Nanobody changes against a high-potential iron-sulfur protein

The target is a high-potential iron-sulfur protein from Pseudomonadota: MVSRRNFVKLAAVSASVPLLGQVSLSASAAEKVPADDPAALSLKYVEVASDATRTDKGGVAGADQICGNCRFYADSDTPDWGGCVLFQNRLVAKGGWCVGWVPAT

The starting nanobody, numbered sequentially along its chain like the target: QVQLQESGGGLVQPGGSLRLSCAASGSFSDDEFVGWYRQVPGKERELVATIFGEHNTAFADSARGRFTISRGNAKNTVYLQMNNLKPEDTAVYYCWSGDVGPHYRETWGQGTQVTVSS

Co-folded model of the target and the binder:
């Protein structure tokens, strides 16, 4: 048997990269925040920011405030959705908003 | 504007508990985050725990299950109960408030040292 089976190790190097992404597996398994979630109702969370009345805050015009530029938001492996610490890192819409919005800086 | 003063820091052995207190010069509002950040030298401050309004609590993953946050009866005090402390929890702990009203304002305490070491 030639050592070509050991060379599958080079072809499988890309397969071991998914193991290094194990942190993202936890993030990508996160559930979207349901509309009837008690914290979502209390914080008046909406998936589309323009559905909310947003007043200017922290030098950011209300119309520019979205989850995607909130301090508590982190991008996820799900496009247009990210984790929010206010919802136990469950997913919120990147274009959404809630009354707990805080400028990133 | 509110001023914040921390207390309750100190030296504790691994597995031990500490309770941090944050006293404000005035009452916290319902439109206000109050909570705790911590900072290890050479690193940025990181959120540990926060409460918004009466009941909306949130925790960093490192704190979830070990720490709890609560308000005092007079609405000018916030507590961080830290259980099962680990050496990795060694940091300066800052009380923090973020008023999310129309004129957003952050306020930071002076910090209290927590050291977890045998």
């Amino acid at each position: 048997m030639v050592s070509r089976r050991n060379f599958v190790k080079l072809a499988a190097v890309s397969a071991s990269v998914p193991l290094l992404g194990q942190v993202s597996l936890s993030a990508s398994a996160a559930e979207k925040v349901p509309a009837d979630d008690p914290a979502a109702l209390s914080l008046k969370y909406v998936e589309v920011a323009s559905d909310a009345t947003r007043t200017d805050k922290g030098g950011v015009a209300g119309a520019d405030q979205i989850c995607g530029n909130c301090r508590f938001y982190a991008d996820s492996d799900t496009p247009d959705w990210g984790g929010c610490v206010l919802f136990q890192n469950r997913l919120v819409a990147k274009g959404g908003w809630c009354v707990g919005w805080v400028p990133a800086t | 504007q509110v001023q914040l003063q921390e207390s309750g820091g100190g030296l504790v052995q691994p597995g031990g508990s500490l309770r941090l207190s944050c006293a404000a010069s005035g009452s916290f509002s319902d439109d206000e985050f109050v909570g705790w950040y911590r900072q290890v030298p050479g690193k940025e401050r990181e959120l540990v725990a926060t409460i918004f309004g009466e009941h909306n609590t949130a925790f960093a993953d490192s704190a979830r299950g070990r720490f709890t946050i609560s308000r005092g009866n007079a609405k000018n005090t916030v507590y961080l109960q830290m259980n099962n402390l680990k050496p990795e929890d060694t940091a300066v702990y800052y009380c923090w408030s973020g008023d999310v009203g129309p004129h957003y304002r952050e306020t930071w305490g002076q910090g209290t040292q927590v050291t977890v070491s045998s």

All structures and effects on binding described here are computed predictions, not laboratory measurements.

1. F33T/T50M is predicted to impair binding. In the binder's CDR1, Phe33 lies against target Phe72, Leu86, Gly100 and Val102, whereas the small, polar Thr33 holds no steady contact. In CDR2, Thr50 only grazes target Leu86 and Met50 reaches Phe72, but the pose shifts and framework Tyr37 loses its hydrogen bond to target Arg71. Lost hydrophobic cover is a plausible cause, though neither change is tested alone.

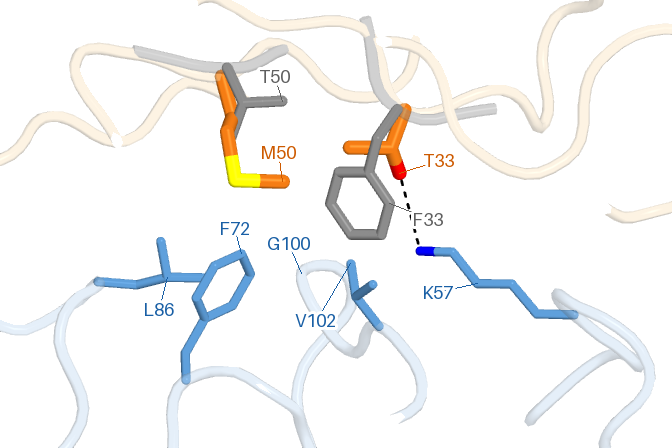
F33T/T50M near target Phe72, Leu86, Gly100 and Val102, with old side chains gray, new ones orange and target residues blue. In every panel, a dashed line is a polar contact in that particular model; only those that persist from model to model count as bonds in the text.

2. F59I is predicted to leave binding about the same. Phe59 in CDR2 only brushes target Val85, and Ile59 makes no lasting contact, so the position seems peripheral. The starting design remains the current lead.

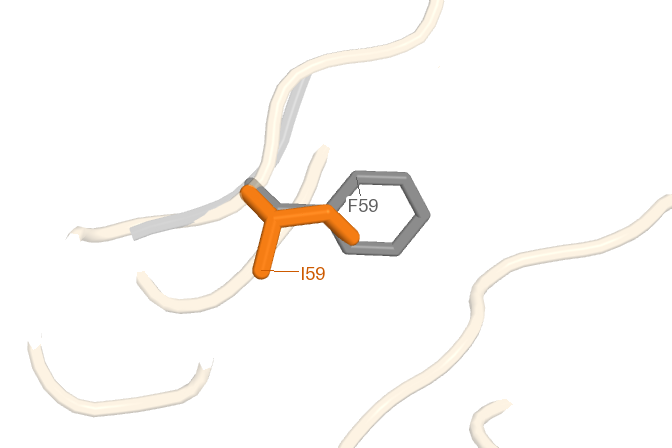
F59I, with no target residue close enough to be drawn.

3. F33L/V100T is expected to be a stronger binder and becomes the current lead. Leu33 keeps target Phe72 and Leu86 while giving up Gly100 and Val102. In CDR3, the marginal contacts of Val100 disappear with Thr100, and Tyr104 leaves target Val102. CDR2 gains contacts, however: binder Thr50, Phe52 and Asn56 meet target Leu86, Ser42 and Ala39, respectively. The smaller leucine may let that loop settle closer, but the credit belongs to the pair.

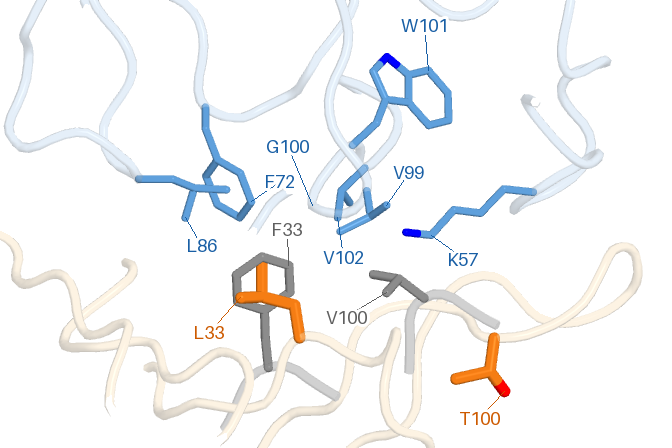
F33L/V100T with target Lys57, Phe72, Leu86 and Val99 through Val102.

4. A58V is predicted to weaken binding and is dropped. Ala58 in CDR2 touches target Leu86, and Val58 adds Val85. Its neighbors pay for this: framework Leu47 loses target Phe72 and Val85, and binder Thr50 loses Leu86. The branched side chain probably props apart surfaces that alanine lets close.

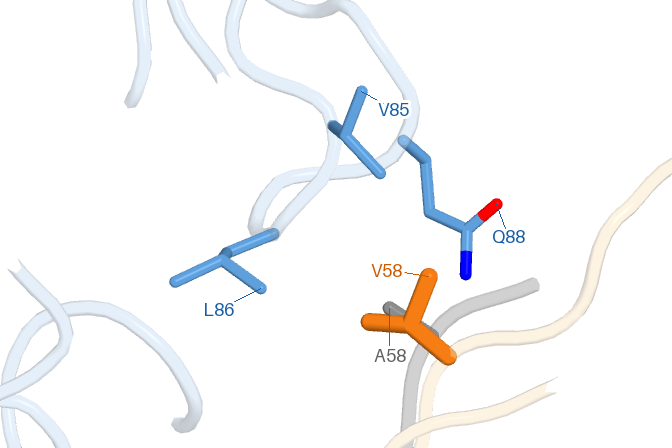
A58V beside target Val85, Leu86 and Gln88.

5. Y104F is expected to be a weaker binder, so Tyr104 stays. In the current lead this CDR3 tyrosine just skims target Gly58, while phenylalanine rests against Lys57, Val102 and Pro103. The contacts do not explain why removing the hydroxyl is unfavorable.

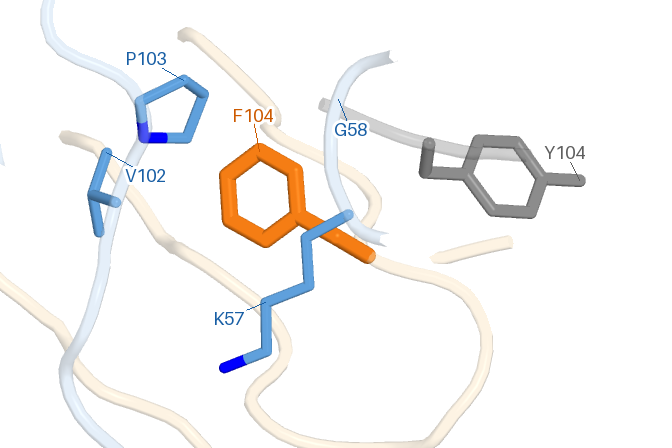
Y104F with target Lys57, Gly58, Val102 and Pro103.

6. N56E is predicted to impair binding greatly. Asn56 in CDR2 sits against the helical target residues Ala39, Ser42 and Leu43 and hydrogen-bonds to the Ala39 backbone. With Glu56 the binder takes a different pose, in which this residue meets target Val102. Glutamate is longer, is charged and cannot donate a side-chain hydrogen bond, so it likely suits the helix poorly. Asn56 is retained.

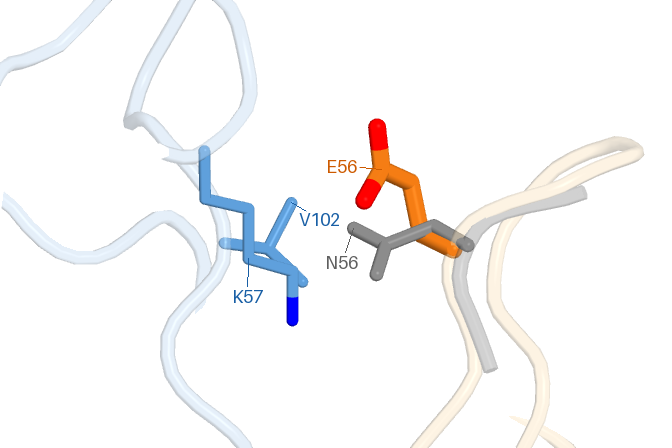
N56E with target Lys57 and Val102.

7. L33F/T50W is expected to be a far weaker binder and is set aside. Binder Leu33 and Thr50 both touch target Leu86, and Leu33 also touches Phe72; after the changes, no reliable complex emerges. Since the starting design accommodates Phe33, crowding by the large tryptophan is the likelier problem, although it is not tested separately.

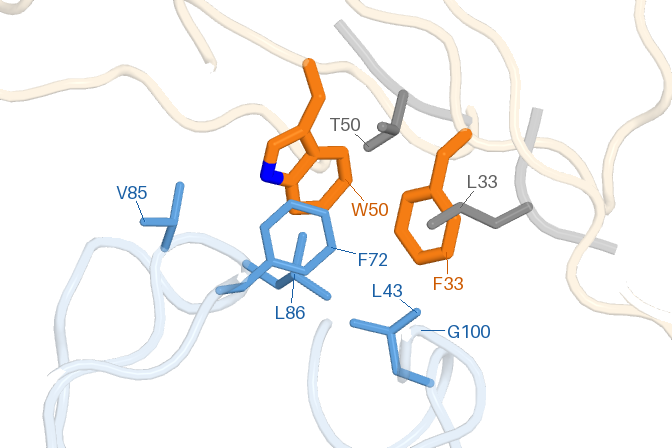
L33F/T50W with target Leu43, Phe72, Val85, Leu86 and Gly100.

8. L33R is predicted to impair binding severely and is also discarded. Leucine's contacts with target Phe72 and Leu86 give way to a model that cannot place the binder with confidence. Burying a charge against those nonpolar side chains is probably too costly.

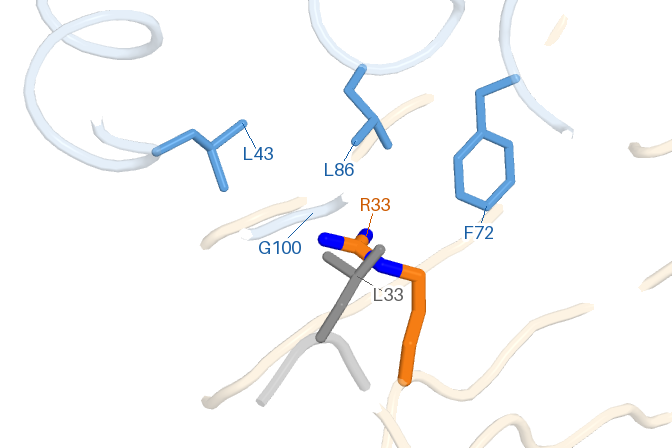
L33R near target Leu43, Phe72, Leu86 and Gly100.

9. D99Y is predicted to improve binding, making this mutant the current lead. Asp99 in CDR3 has no stable partner, but Tyr99 lies against target Lys57, plausibly because a flat ring suits the hydrocarbon stretch of a lysine. Binder Leu33, Trp96 and Tyr104 also pick up target Gly100, Phe72 and Thr55, respectively.

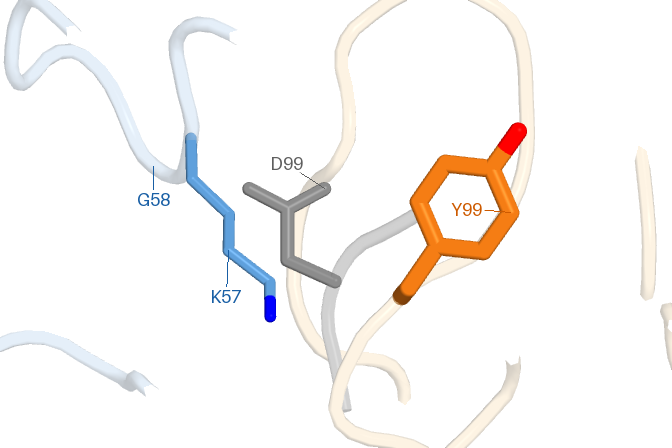
D99Y beside target Lys57 and Gly58.

10. L33I/N56Y is expected to be a much weaker binder and is not kept. Ile33 still touches target Gly100 but trades Phe72 and Leu86 for Leu43. Tyr56 covers target Pro38, Ala39 and Ser42, without the hydrogen bond Asn56 makes to Ser42. The framework gains contacts with target Arg71 and Asn89, yet binder Phe52 loses target Val99, and Tyr104 loses Thr55 and its backbone hydrogen bond with Gly58. Either change could be responsible.

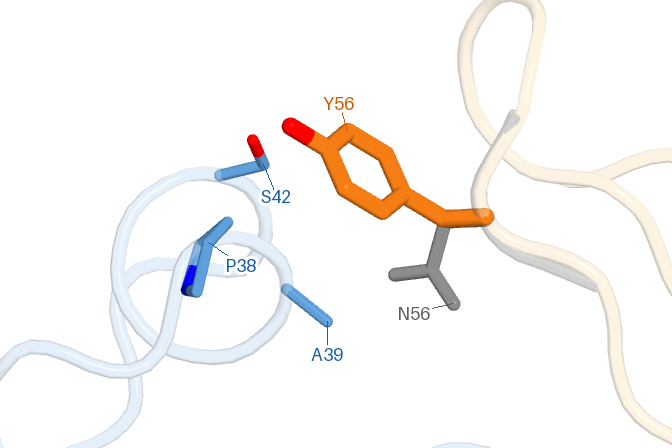
N56Y, from the L33I/N56Y mutant, with target Pro38, Ala39 and Ser42.

11. G98D is predicted to improve binding and is carried into the current lead. Gly98 in CDR3 hardly reaches target Val102, whereas Asp98 forms a salt bridge with Lys57. Binder Tyr99 now extends over target Gly58 and Pro103, and framework Asp61 hydrogen-bonds to Asn89, while Leu33 and Tyr104 release target Gly100 and Thr55. Pairing with the lysine's charge likely helps anchor the loop.

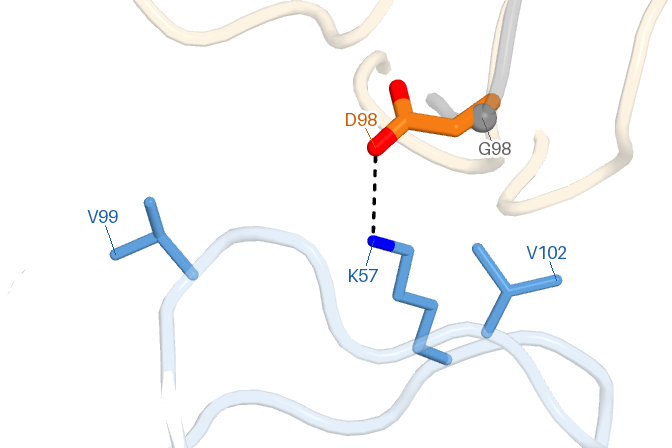
G98D with target Lys57, Val99 and Val102.

12. Y99D is expected to be a weaker binder, so Tyr99 remains. The restored aspartate keeps none of the ring's contacts with target Lys57, Gly58 and Pro103. Binder Tyr104 takes up Gly58 and Pro103, and Asp98 reaches target Val102, apparently without making up the loss. The tyrosine thus seems useful even with the neighboring salt bridge available.

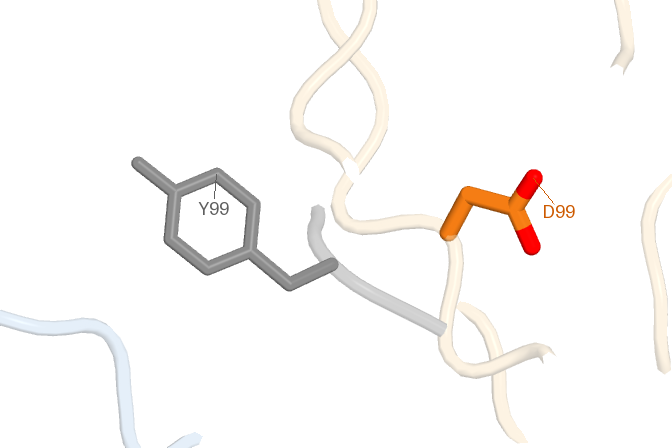
Y99D, with no target residue near enough to be shown.

13. For Y104D/E106R, the prediction is a large loss of binding, and both CDR3 changes are rejected. In the current lead, Tyr104 contacts target Asp56 and Lys57 and shares a backbone hydrogen bond with Gly58, while Glu106 forms a salt bridge with Arg71. The mutant has no dependable docked structure. The changes could set like charges together at target Asp56 and Arg71, but their effects cannot be separated.

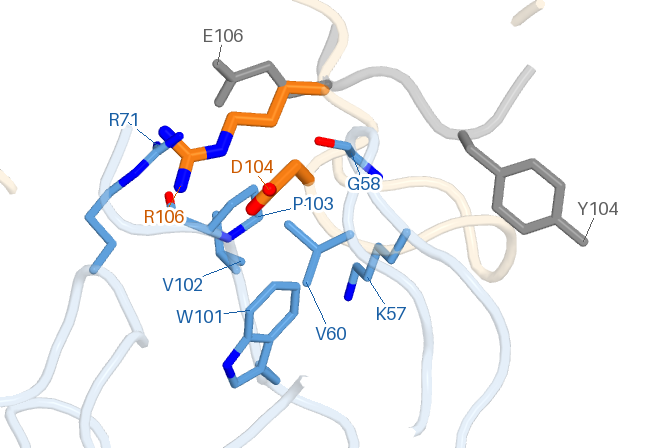
Y104D/E106R laid onto the earlier pose, with target Lys57, Gly58, Arg71 and Trp101 through Pro103.

14. L33I/Y99F is predicted to impair binding and goes no further. Once again Ile33 misses target Phe72 and Leu86, this time touching only Gly100. Phe99 fails to hold the tyrosine's contacts with target Lys57, Gly58 and Pro103. Both swaps look conservative, but branching and a hydroxyl may each matter here, and this mutant cannot say which matters more.

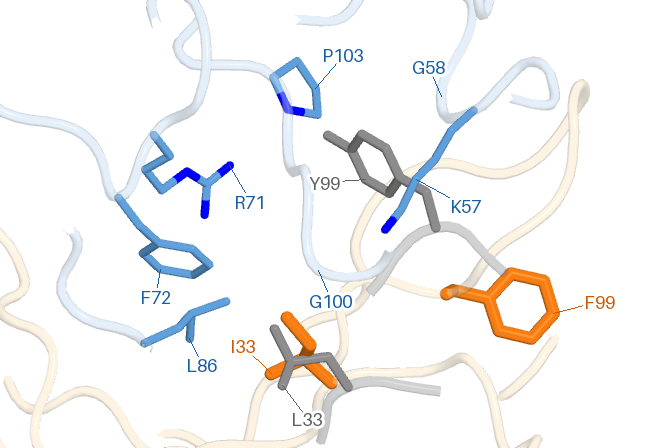
L33I/Y99F with target Lys57, Gly58, Phe72, Leu86, Gly100 and Pro103.

15. F52L is expected to be a far weaker binder, leaving Phe52 in place. This CDR2 ring spans target Ser42, Leu43 and Val99, while leucine reaches only Val99. Binder Leu33 and Thr50 also lose target Leu86, and Asn56 loses Ala39. New contacts from binder Arg64 to target Gln88 and from Tyr99 to Arg71 do not compensate. The broad ring probably seats its neighbors as well as itself.

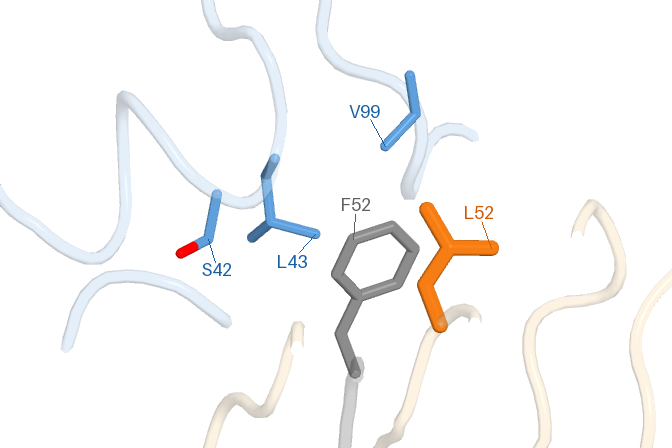
F52L beside target Ser42, Leu43 and Val99.

16. D98F is predicted to impair binding sharply, so Asp98 stays. Phe98 touches target Lys57, Val102 and Pro103 but cannot form the salt bridge. Binder Tyr104 gains a contact with target Gly58, while Tyr99 loses Lys57, Gly58 and Pro103. The new ring seems to displace the tyrosine as well as removing the charge pair.

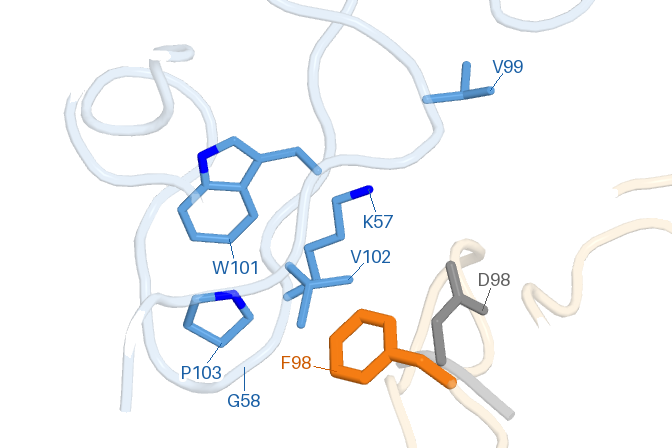
D98F with target Lys57, Gly58, Val99, Trp101, Val102 and Pro103.

The best design overall is mutant 11, which carries F33L/G98D/D99Y/V100T. It has a confidently modeled interface and is expected to be a far stronger binder than the starting nanobody.

Its sequence is: QVQLQESGGGLVQPGGSLRLSCAASGSFSDDELVGWYRQVPGKERELVATIFGEHNTAFADSARGRFTISRGNAKNTVYLQMNNLKPEDTAVYYCWSDYTGPHYRETWGQGTQVTVSS

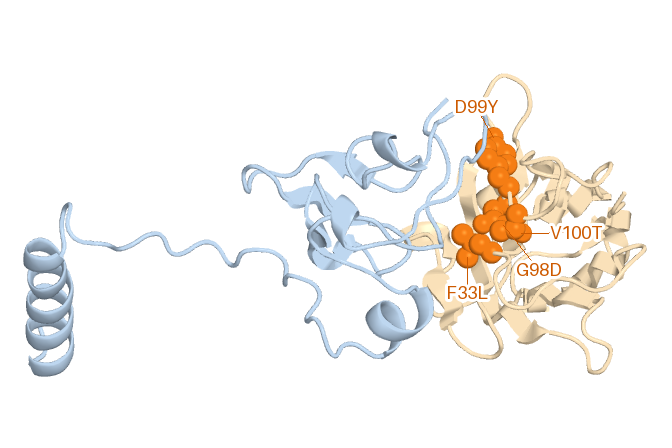
The whole final complex, with the target pale blue, the binder pale orange and side chains that differ from the start as orange spheres.

Against this target, the predictions favor a closely fitted nonpolar center. Binder Leu33, Leu47, Thr50 and Ala58 together cover target Phe72, Val85 and Leu86. Position 33 does best with leucine, in a lead that also carries Thr100, and position 58 prefers alanine to valine. At the target's helix, the models favor an aromatic Phe52 and a short, neutral, hydrogen-bonding Asn56.

Around target Lys57, they favor an acid at binder position 98 and tyrosines at 99 and 104. Binder Glu106 and Tyr37 engage target Arg71, and Asp61 engages Asn89, although none of these is tested alone.

The predictions argue against arginine at binder position 33, glutamate at 56, a smaller side chain at 52 and a ring in place of Asp98. Bulk at 50, isoleucine at 33 and charge reversal at 106 are also suspect, but appear only alongside other changes. Extra contacts from one side chain are a poor guide, especially when they cost its neighbors theirs.